Interviewer: What is the target?

Designer: A dynein light chain, possibly just one domain of it, from the Opisthorchiidae family of flukes.

Interviewer: Its sequence is MSEVKMIQSELPEAMEGSAVSYAKDAMKLRTTESEMAKHVKTKMDAAFGKHWHCVVGKNFGSYVTHDPGNYVFFYVDKMAFQISRFG

The binder is a nanobody, numbered sequentially rather than by an antibody scheme, and starts as QVQLQESGGGLVQAGGSLRLSCTVSGRTSSNQRLGWFRQAAGKGREFVAAMRVELLITYHTDSVKGRFTISKDSAKNTMYLQMNSLKPEDTAVYYCAHTDKPGNVRIPENWDNWGQGTQVTVSS

The predicted pose of the binder on its target:
């Protein structure tokens, strides 16, 4: 079972759970971090409206502007997912 | 009804480690949340860590990130709090908690069932 460590979330609980589920699916279905990011971003757009962005990697720094309440950062095992909405 | 019992508290020197256990009995749902709160003398209950069990999502308050880890044994009815690099400000009674209801895990009022607490004392 993949373990999820929530680092920072401004998302409502239901949306947070969806984001995590999409990230877990991405890791099962895709082989590269780019493909994982595309999978998650696409699912978030479809479920919650356009303009989501996703960064996936094991070691990166980031600082982004996003719409208020539209940000989450968590790990699935050792893989980090930063998901935010702007626009 | 869900019943909770903590164990593993005690006296430890700063820099040391403790592992708290919480046995969970009774019927739970797929929305089960388990958590740890603490209460220092003269203060209210403060969020420490929580887990949304089915999704395996964990949450930790900022002051314990990197030092404390909430976990659950998949084969047993036991939740744990591994506490490393303990500091005197971690001194408190630690409570495990349970709820099946959605809500902000950091808010004590969103939790339905509580253990009786176990004392953790960290000396300098």
């Amino acid at each position: 079972m993949s373990e999820v460590k929530m680092i920072q979330s401004e998302l409502p609980e239901a949306m947070e759970g969806s984001a995590v589920s999409y990230a877990k699916d991405a890791m099962k279905l895709r082989t590269t971090e780019s493909e994982m990011a595309k999978h998650v971003k696409t699912k978030m757009d479809a479920a919650f409206g356009k303009h989501w962005h996703c960064v996936v990697g094991k070691n990166f720094g980031s600082y982004v502007t996003h719409d208020p309440g539209n940000y989450v950062f968590f790990y699935v095992d050792k893989m980090a997912f930063q998901i935010s909405r702007f626009g | 009804q869900v019943q909770l019992q903590e164990s593993g508290g005690g006296l430890v020197q700063a820099g040391g480690s403790l592992r708290l256990s919480c046995t969970v009995s009774g019927r739970t749902s797929s929305n089960q949340r388990l958590g740890w709160f603490r209460q220092a003398a003269g203060k209210g209950r403060e969020f420490v860590a929580a887990m949304r069990v089915e999704l395996l999502i964990t949450y930790h308050t900022d002051s314990v990130k990197g030092r404390f880890t909430i976990s659950k044994d998949s084969a047993k009815n036991t939740m744990y709090l591994q506490m490393n690099s303990l500091k005197p400000e971690d001194t408190a009674v630690y409570y495990c908690a349970h709820t099946d209801k959605p809500g902000n895990v950091r808010i004590p009022e969103n939790w339905d069932n509580w253990g009786q607490g176990t004392q953790v004392t960290v000396s300098s």

Which site are we discussing?

Designer: The target's N-terminal stretch, Met1 to Ile7, which is mostly strand, and a helix face running from Glu13 to Lys24. All structures and outcomes here are a structural model's predictions, plausible but never measured. Each trial is compared with the baseline, the best design so far, and only improvements are carried forward.

Interviewer: The first trial makes Arg52His and Tyr59Phe in the binder's CDR2 loop. What do the original residues touch?

Designer: That is unknown, because the starting design has no reliable pose. The pair is predicted to be damaging. The variant cannot be placed confidently either, so contacts offer no explanation.

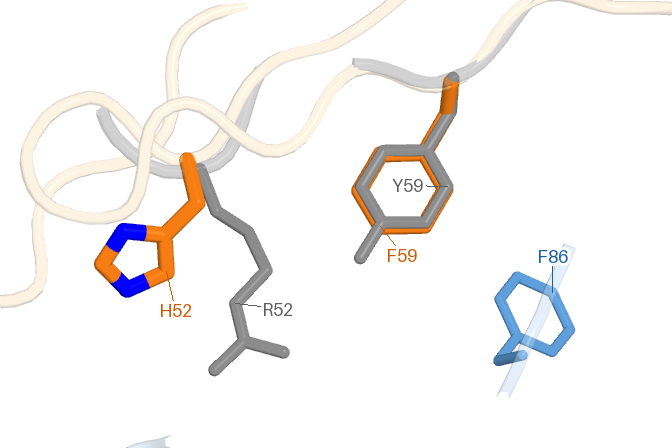
Arg52His and Tyr59Phe with target Phe86, the old binder laid onto the new pose; old side chains are gray, new ones orange and target residues blue. In every panel, a dashed line is a polar contact in that particular model; the discussion ignores those that don't recur across predictions.

Interviewer: What about Tyr59Ser alone?

Designer: This swaps a ring with no known partners for a small polar group. Predicted affinity falls, and the pose stays uncertain.

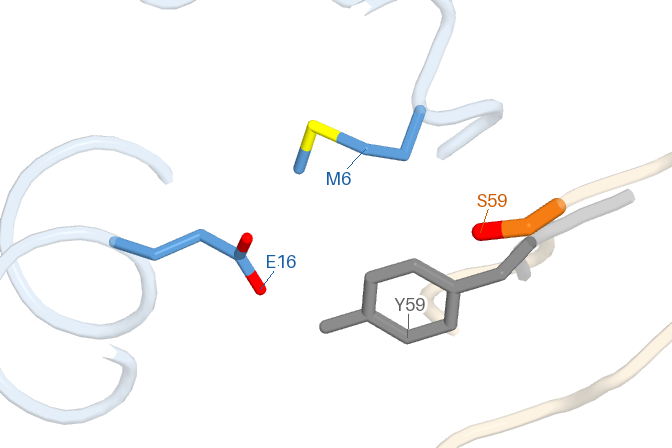
Tyr59Ser with target Met6 and Glu16.

Interviewer: And Arg52His with Leu56Phe, also in CDR2?

Designer: Again there are no dependable contacts to start from. The result is a poorer predicted binder, still unplaced, and the substitutions' effects cannot be separated.

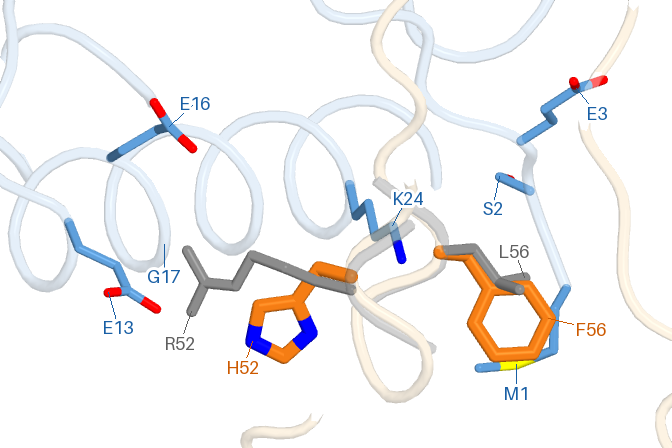
Arg52His and Leu56Phe with target residues including Glu3, Glu13 and Glu16.

Interviewer: What does Thr58Leu do in that loop?

Designer: Thr58 has no established partners either. Predicted affinity rises sharply, a confident pose appears, and this becomes the baseline. Leu58 rests against target Glu3, while its backbone hydrogen-bonds to the backbone of target Val4 and Met6. That suggests CDR2 pairs with the target's strand. Threonine could make the same backbone bonds, so leucine may help by covering the nonpolar stem of Glu3.

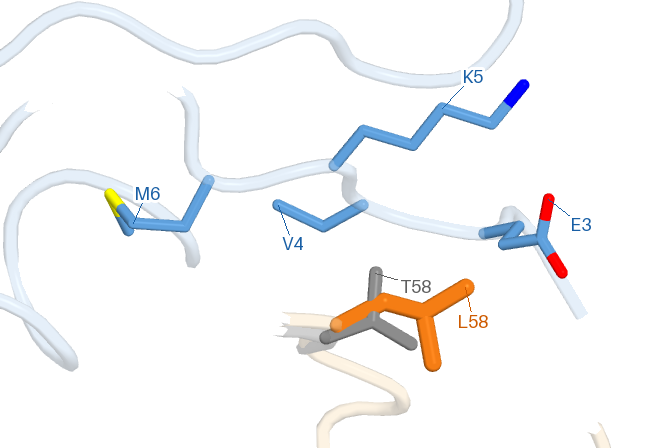
Thr58Leu with target Glu3, Val4, Lys5 and Met6.

Interviewer: How about its neighbour, with Ile57Tyr?

Designer: Ile57 nestles against target Val4, Met6 and Val20, a hydrophobic patch spanning strand and helix. The substitution is predicted to be severely damaging, and the pose becomes unreliable. Tyrosine is probably too bulky or too polar for that space.

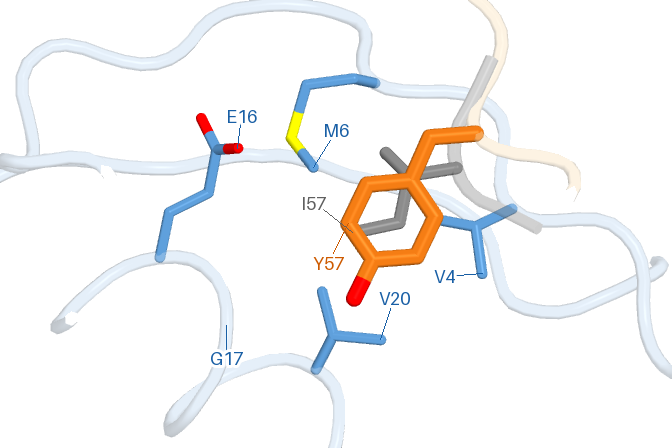
Ile57Tyr with target residues including Val4, Met6 and Val20.

Interviewer: What happens with Leu55Thr and Leu56Trp together?

Designer: In CDR2, Leu55 lies against target Gly17, and its backbone hydrogen-bonds to target Lys24. Leu56 contacts target Met1 and Glu3 and shares a backbone hydrogen bond with Val4. The variant is a much poorer predicted binder, without a trustworthy pose. Threonine may cover the helix less well, or tryptophan may crowd the strand.

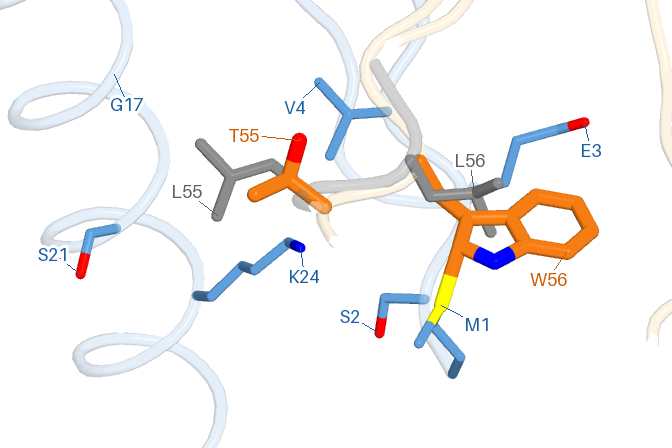
Leu55Thr and Leu56Trp with target residues including Met1, Glu3, Val4, Gly17 and Lys24.

Interviewer: Next come Glu54Lys in CDR2 and Pro102Glu in CDR3.

Designer: Glu54 only grazes target Met1, as Pro102 does target Glu13. The pair is predicted to be advantageous and joins the baseline. Lys54 still just brushes Met1, Glu102 lies against Glu13 despite their like charges, and binder Leu55 now reaches target Val20. Lysine may suit this acidic site, or losing proline may relax CDR3, but neither substitution can be credited alone.

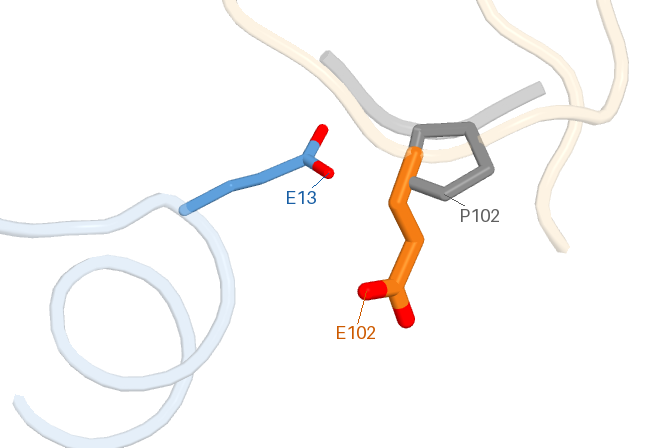
Pro102Glu with target Glu13.

Interviewer: And Arg52Tyr with Glu102Arg?

Designer: Arg52 forms salt bridges with target Glu13 and Glu16, and also leans on Glu13 and hydrogen-bonds to its backbone. Glu102 sits against that same glutamate. Predicted affinity falls. Tyr52 makes no lasting contact, and Arg102 touches Glu13 without a salt bridge. The lost bridges probably outweigh any relief from repulsion.

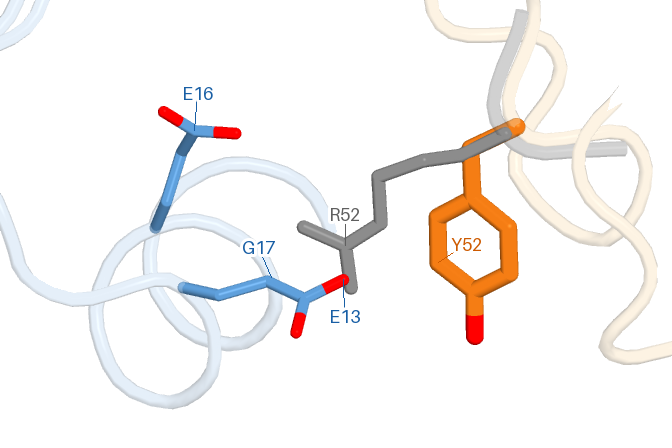
Arg52Tyr with target Glu13, Glu16 and Gly17.

Interviewer: What about Leu56Ile with Ile57Val?

Designer: Leu56 currently touches target Glu3 and pairs with the Val4 backbone, while Ile57 sits on the hydrophobic patch. This is a poorer predicted binder. Both positions keep their partners and Ile56 adds target Met1, but binder Leu55 loses Val20. The smaller valine may fill the patch less well, though Ile56 could also be responsible.

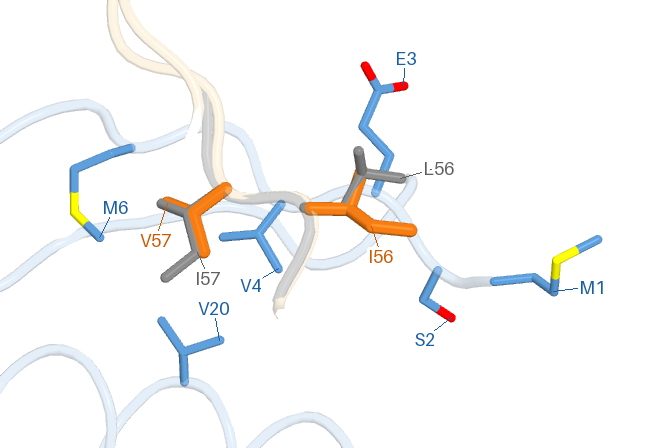
Leu56Ile and Ile57Val with target residues including Met1, Glu3, Val4, Met6 and Val20.

Interviewer: How do Arg52Leu and Gly103Arg fare?

Designer: Arg52 bridges the helix glutamates, and the backbone of Gly103, in CDR3, hydrogen-bonds to target Glu13. Predicted affinity falls steeply. Leu52 touches Glu13 but cannot form salt bridges, Arg103 loses the hydrogen bond and merely skims Glu13, and binder Leu55 leaves Val20. Both substitutions remove polar contacts, so both may contribute.

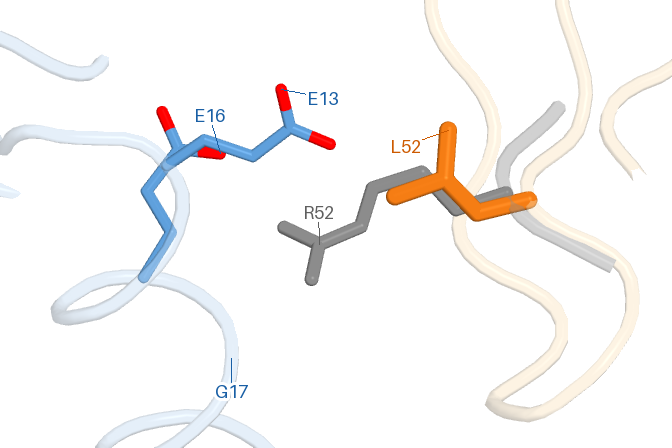
Arg52Leu with target Glu13, Glu16 and Gly17.

Interviewer: What does Arg33Phe do in CDR1?

Designer: Arg33 has its own salt bridge to target Glu13. Replacing it is predicted to be highly damaging. Phe33 hardly meets Glu13, and binder Arg52 loses its packing there along with its bridges to Glu13 and Glu16. Arg33 therefore seems to support the whole cluster of charges.

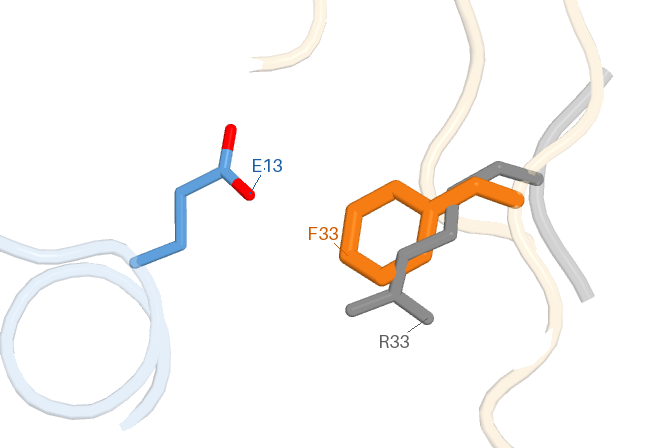
Arg33Phe with target Glu13.

Interviewer: And Arg52Glu?

Designer: This reverses the charge paired with target Glu13 and Glu16. It gives a far poorer predicted binder that cannot be placed with confidence, probably because attraction turns into repulsion.

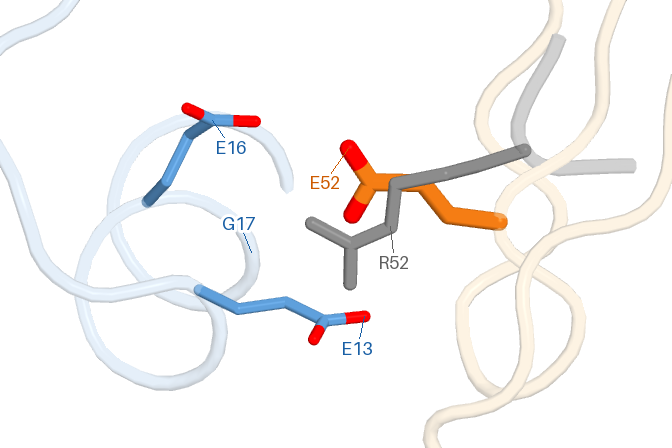
Arg52Glu with target Glu13, Glu16 and Gly17.

Interviewer: What about Arg52Met?

Designer: A long, neutral side chain replaces the arginine bridging those glutamates. Predicted affinity falls. Met52 still lies against target Glu13, but the salt bridges and hydrogen bond are gone, suggesting that length cannot stand in for charge.

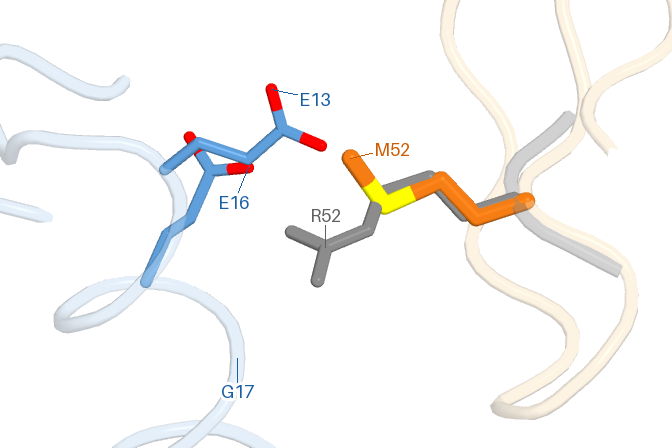
Arg52Met with target Glu13, Glu16 and Gly17.

Interviewer: What happens with Lys101Arg in CDR3?

Designer: Lys101 has no consistent contact with the target. The substitution is predicted to be tolerated, with essentially no change, and the baseline stays. Arg101 finds no steady partner either, which likely explains the indifference.

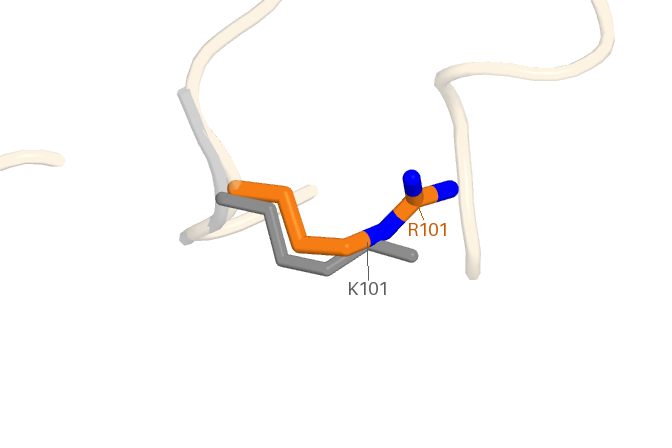
Lys101Arg, with no target residue near enough to draw.

Interviewer: And Arg52Lys?

Designer: Here arginine's salt bridges, packing and hydrogen bond on the target helix are at stake. Predicted affinity rises, and lysine enters the baseline. Lys52 keeps the bridges to target Glu13 and Glu16 without the other contacts, and binder Glu102 no longer presses on Glu13, though it stays close. Positive charge appears to be what matters. Lysine's smaller tip may fit the cluster better, but the contacts do not settle why it beats arginine.

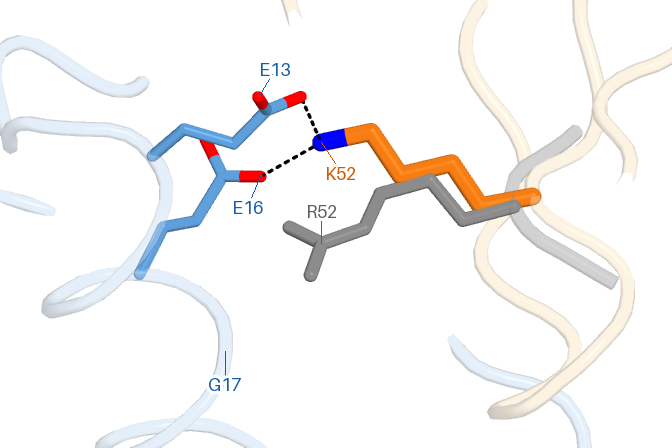
Arg52Lys with target Glu13, Glu16 and Gly17.

Interviewer: How about Ile57Lys with Tyr59Trp?

Designer: Ile57 covers the hydrophobic patch, while Tyr59 lies against target Met6 and Glu16 and hydrogen-bonds to the latter. The pair is predicted to be very damaging, leaving no dependable pose. Burying lysine's charge is probably costly, and tryptophan adds bulk while removing the hydroxyl. Either could be the cause.

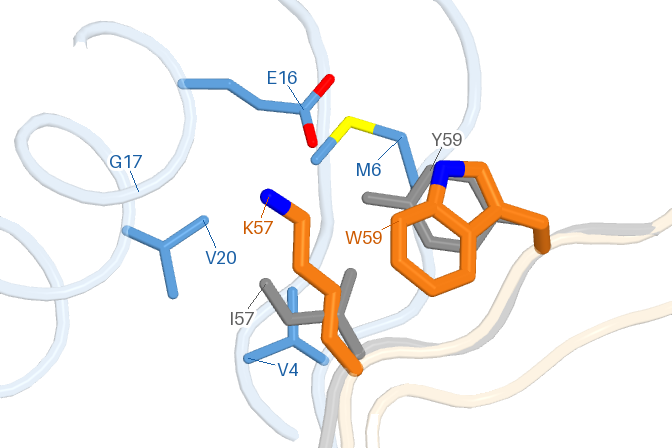
Ile57Lys and Tyr59Trp, laid onto the baseline's pose, with target residues including Val4, Met6, Glu16 and Val20.

Interviewer: And Ile57Asp with Gly103Asn?

Designer: Ile57 touches target Val4, Met6 and Val20, and Gly103 bonds to Glu13 through its backbone. Predicted affinity falls a long way, and the pose is again uncertain. Aspartate is likely a poor match for nonpolar neighbours, and asparagine may disturb CDR3, but their shares are unknown.

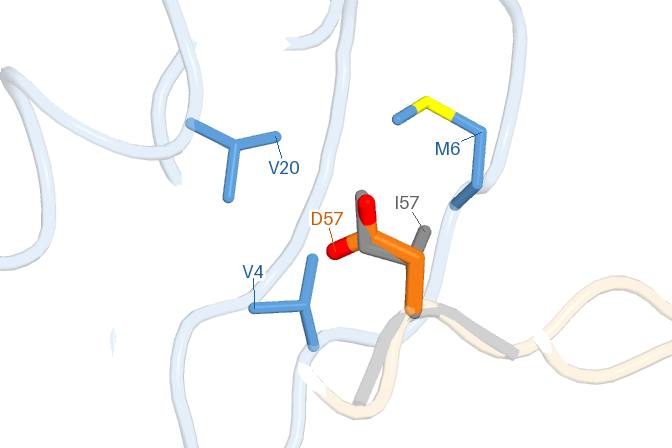
Ile57Asp, laid onto the baseline's pose, with target Val4, Met6 and Val20.

Interviewer: Which design comes out best overall?

Designer: The one carrying Arg52Lys, Glu54Lys, Thr58Leu and Pro102Glu. It is a far better predicted binder than the start, with a confidently modelled interface that also includes a hydrogen bond from framework Lys65 to the backbone of target Ile7.

Its sequence is QVQLQESGGGLVQAGGSLRLSCTVSGRTSSNQRLGWFRQAAGKGREFVAAMKVKLLILYHTDSVKGRFTISKDSAKNTMYLQMNSLKPEDTAVYYCAHTDKEGNVRIPENWDNWGQGTQVTVSS

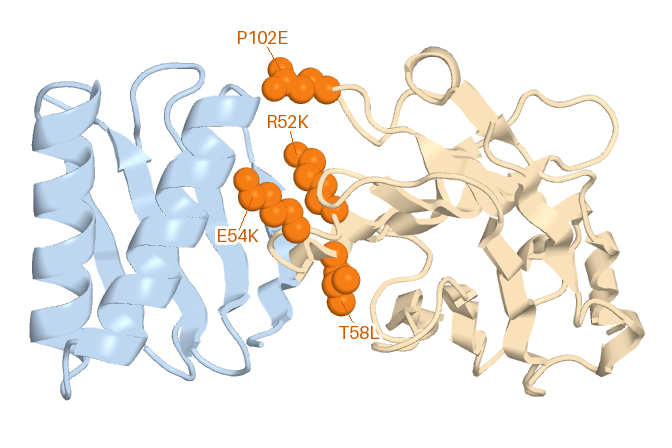
The final complex, with the target pale blue, the binder pale orange and side chains that differ from the start as orange spheres.

Interviewer: So what does this target want from a binder?

Designer: The predictions favor a nonpolar CDR2 stretch whose backbone pairs with the target's strand at Val4 and Met6. That means leucines at binder positions 55, 56 and 58, with isoleucine at 57 on the patch formed by target Val4, Met6 and Val20. Binder Tyr59 links this patch to target Glu16.

On the helix, they favor positive charge facing target Glu13 and Glu16: arginine at binder position 33 and lysine, ahead of arginine, at 52. Gly103 adds a backbone hydrogen bond to Glu13.

They disfavor neutral or acidic residues at 52, losing Arg33, and tyrosine at 57. Charges at 57 and replacements at 55, 56 or 103 also look unfavorable, though those appear only alongside other substitutions.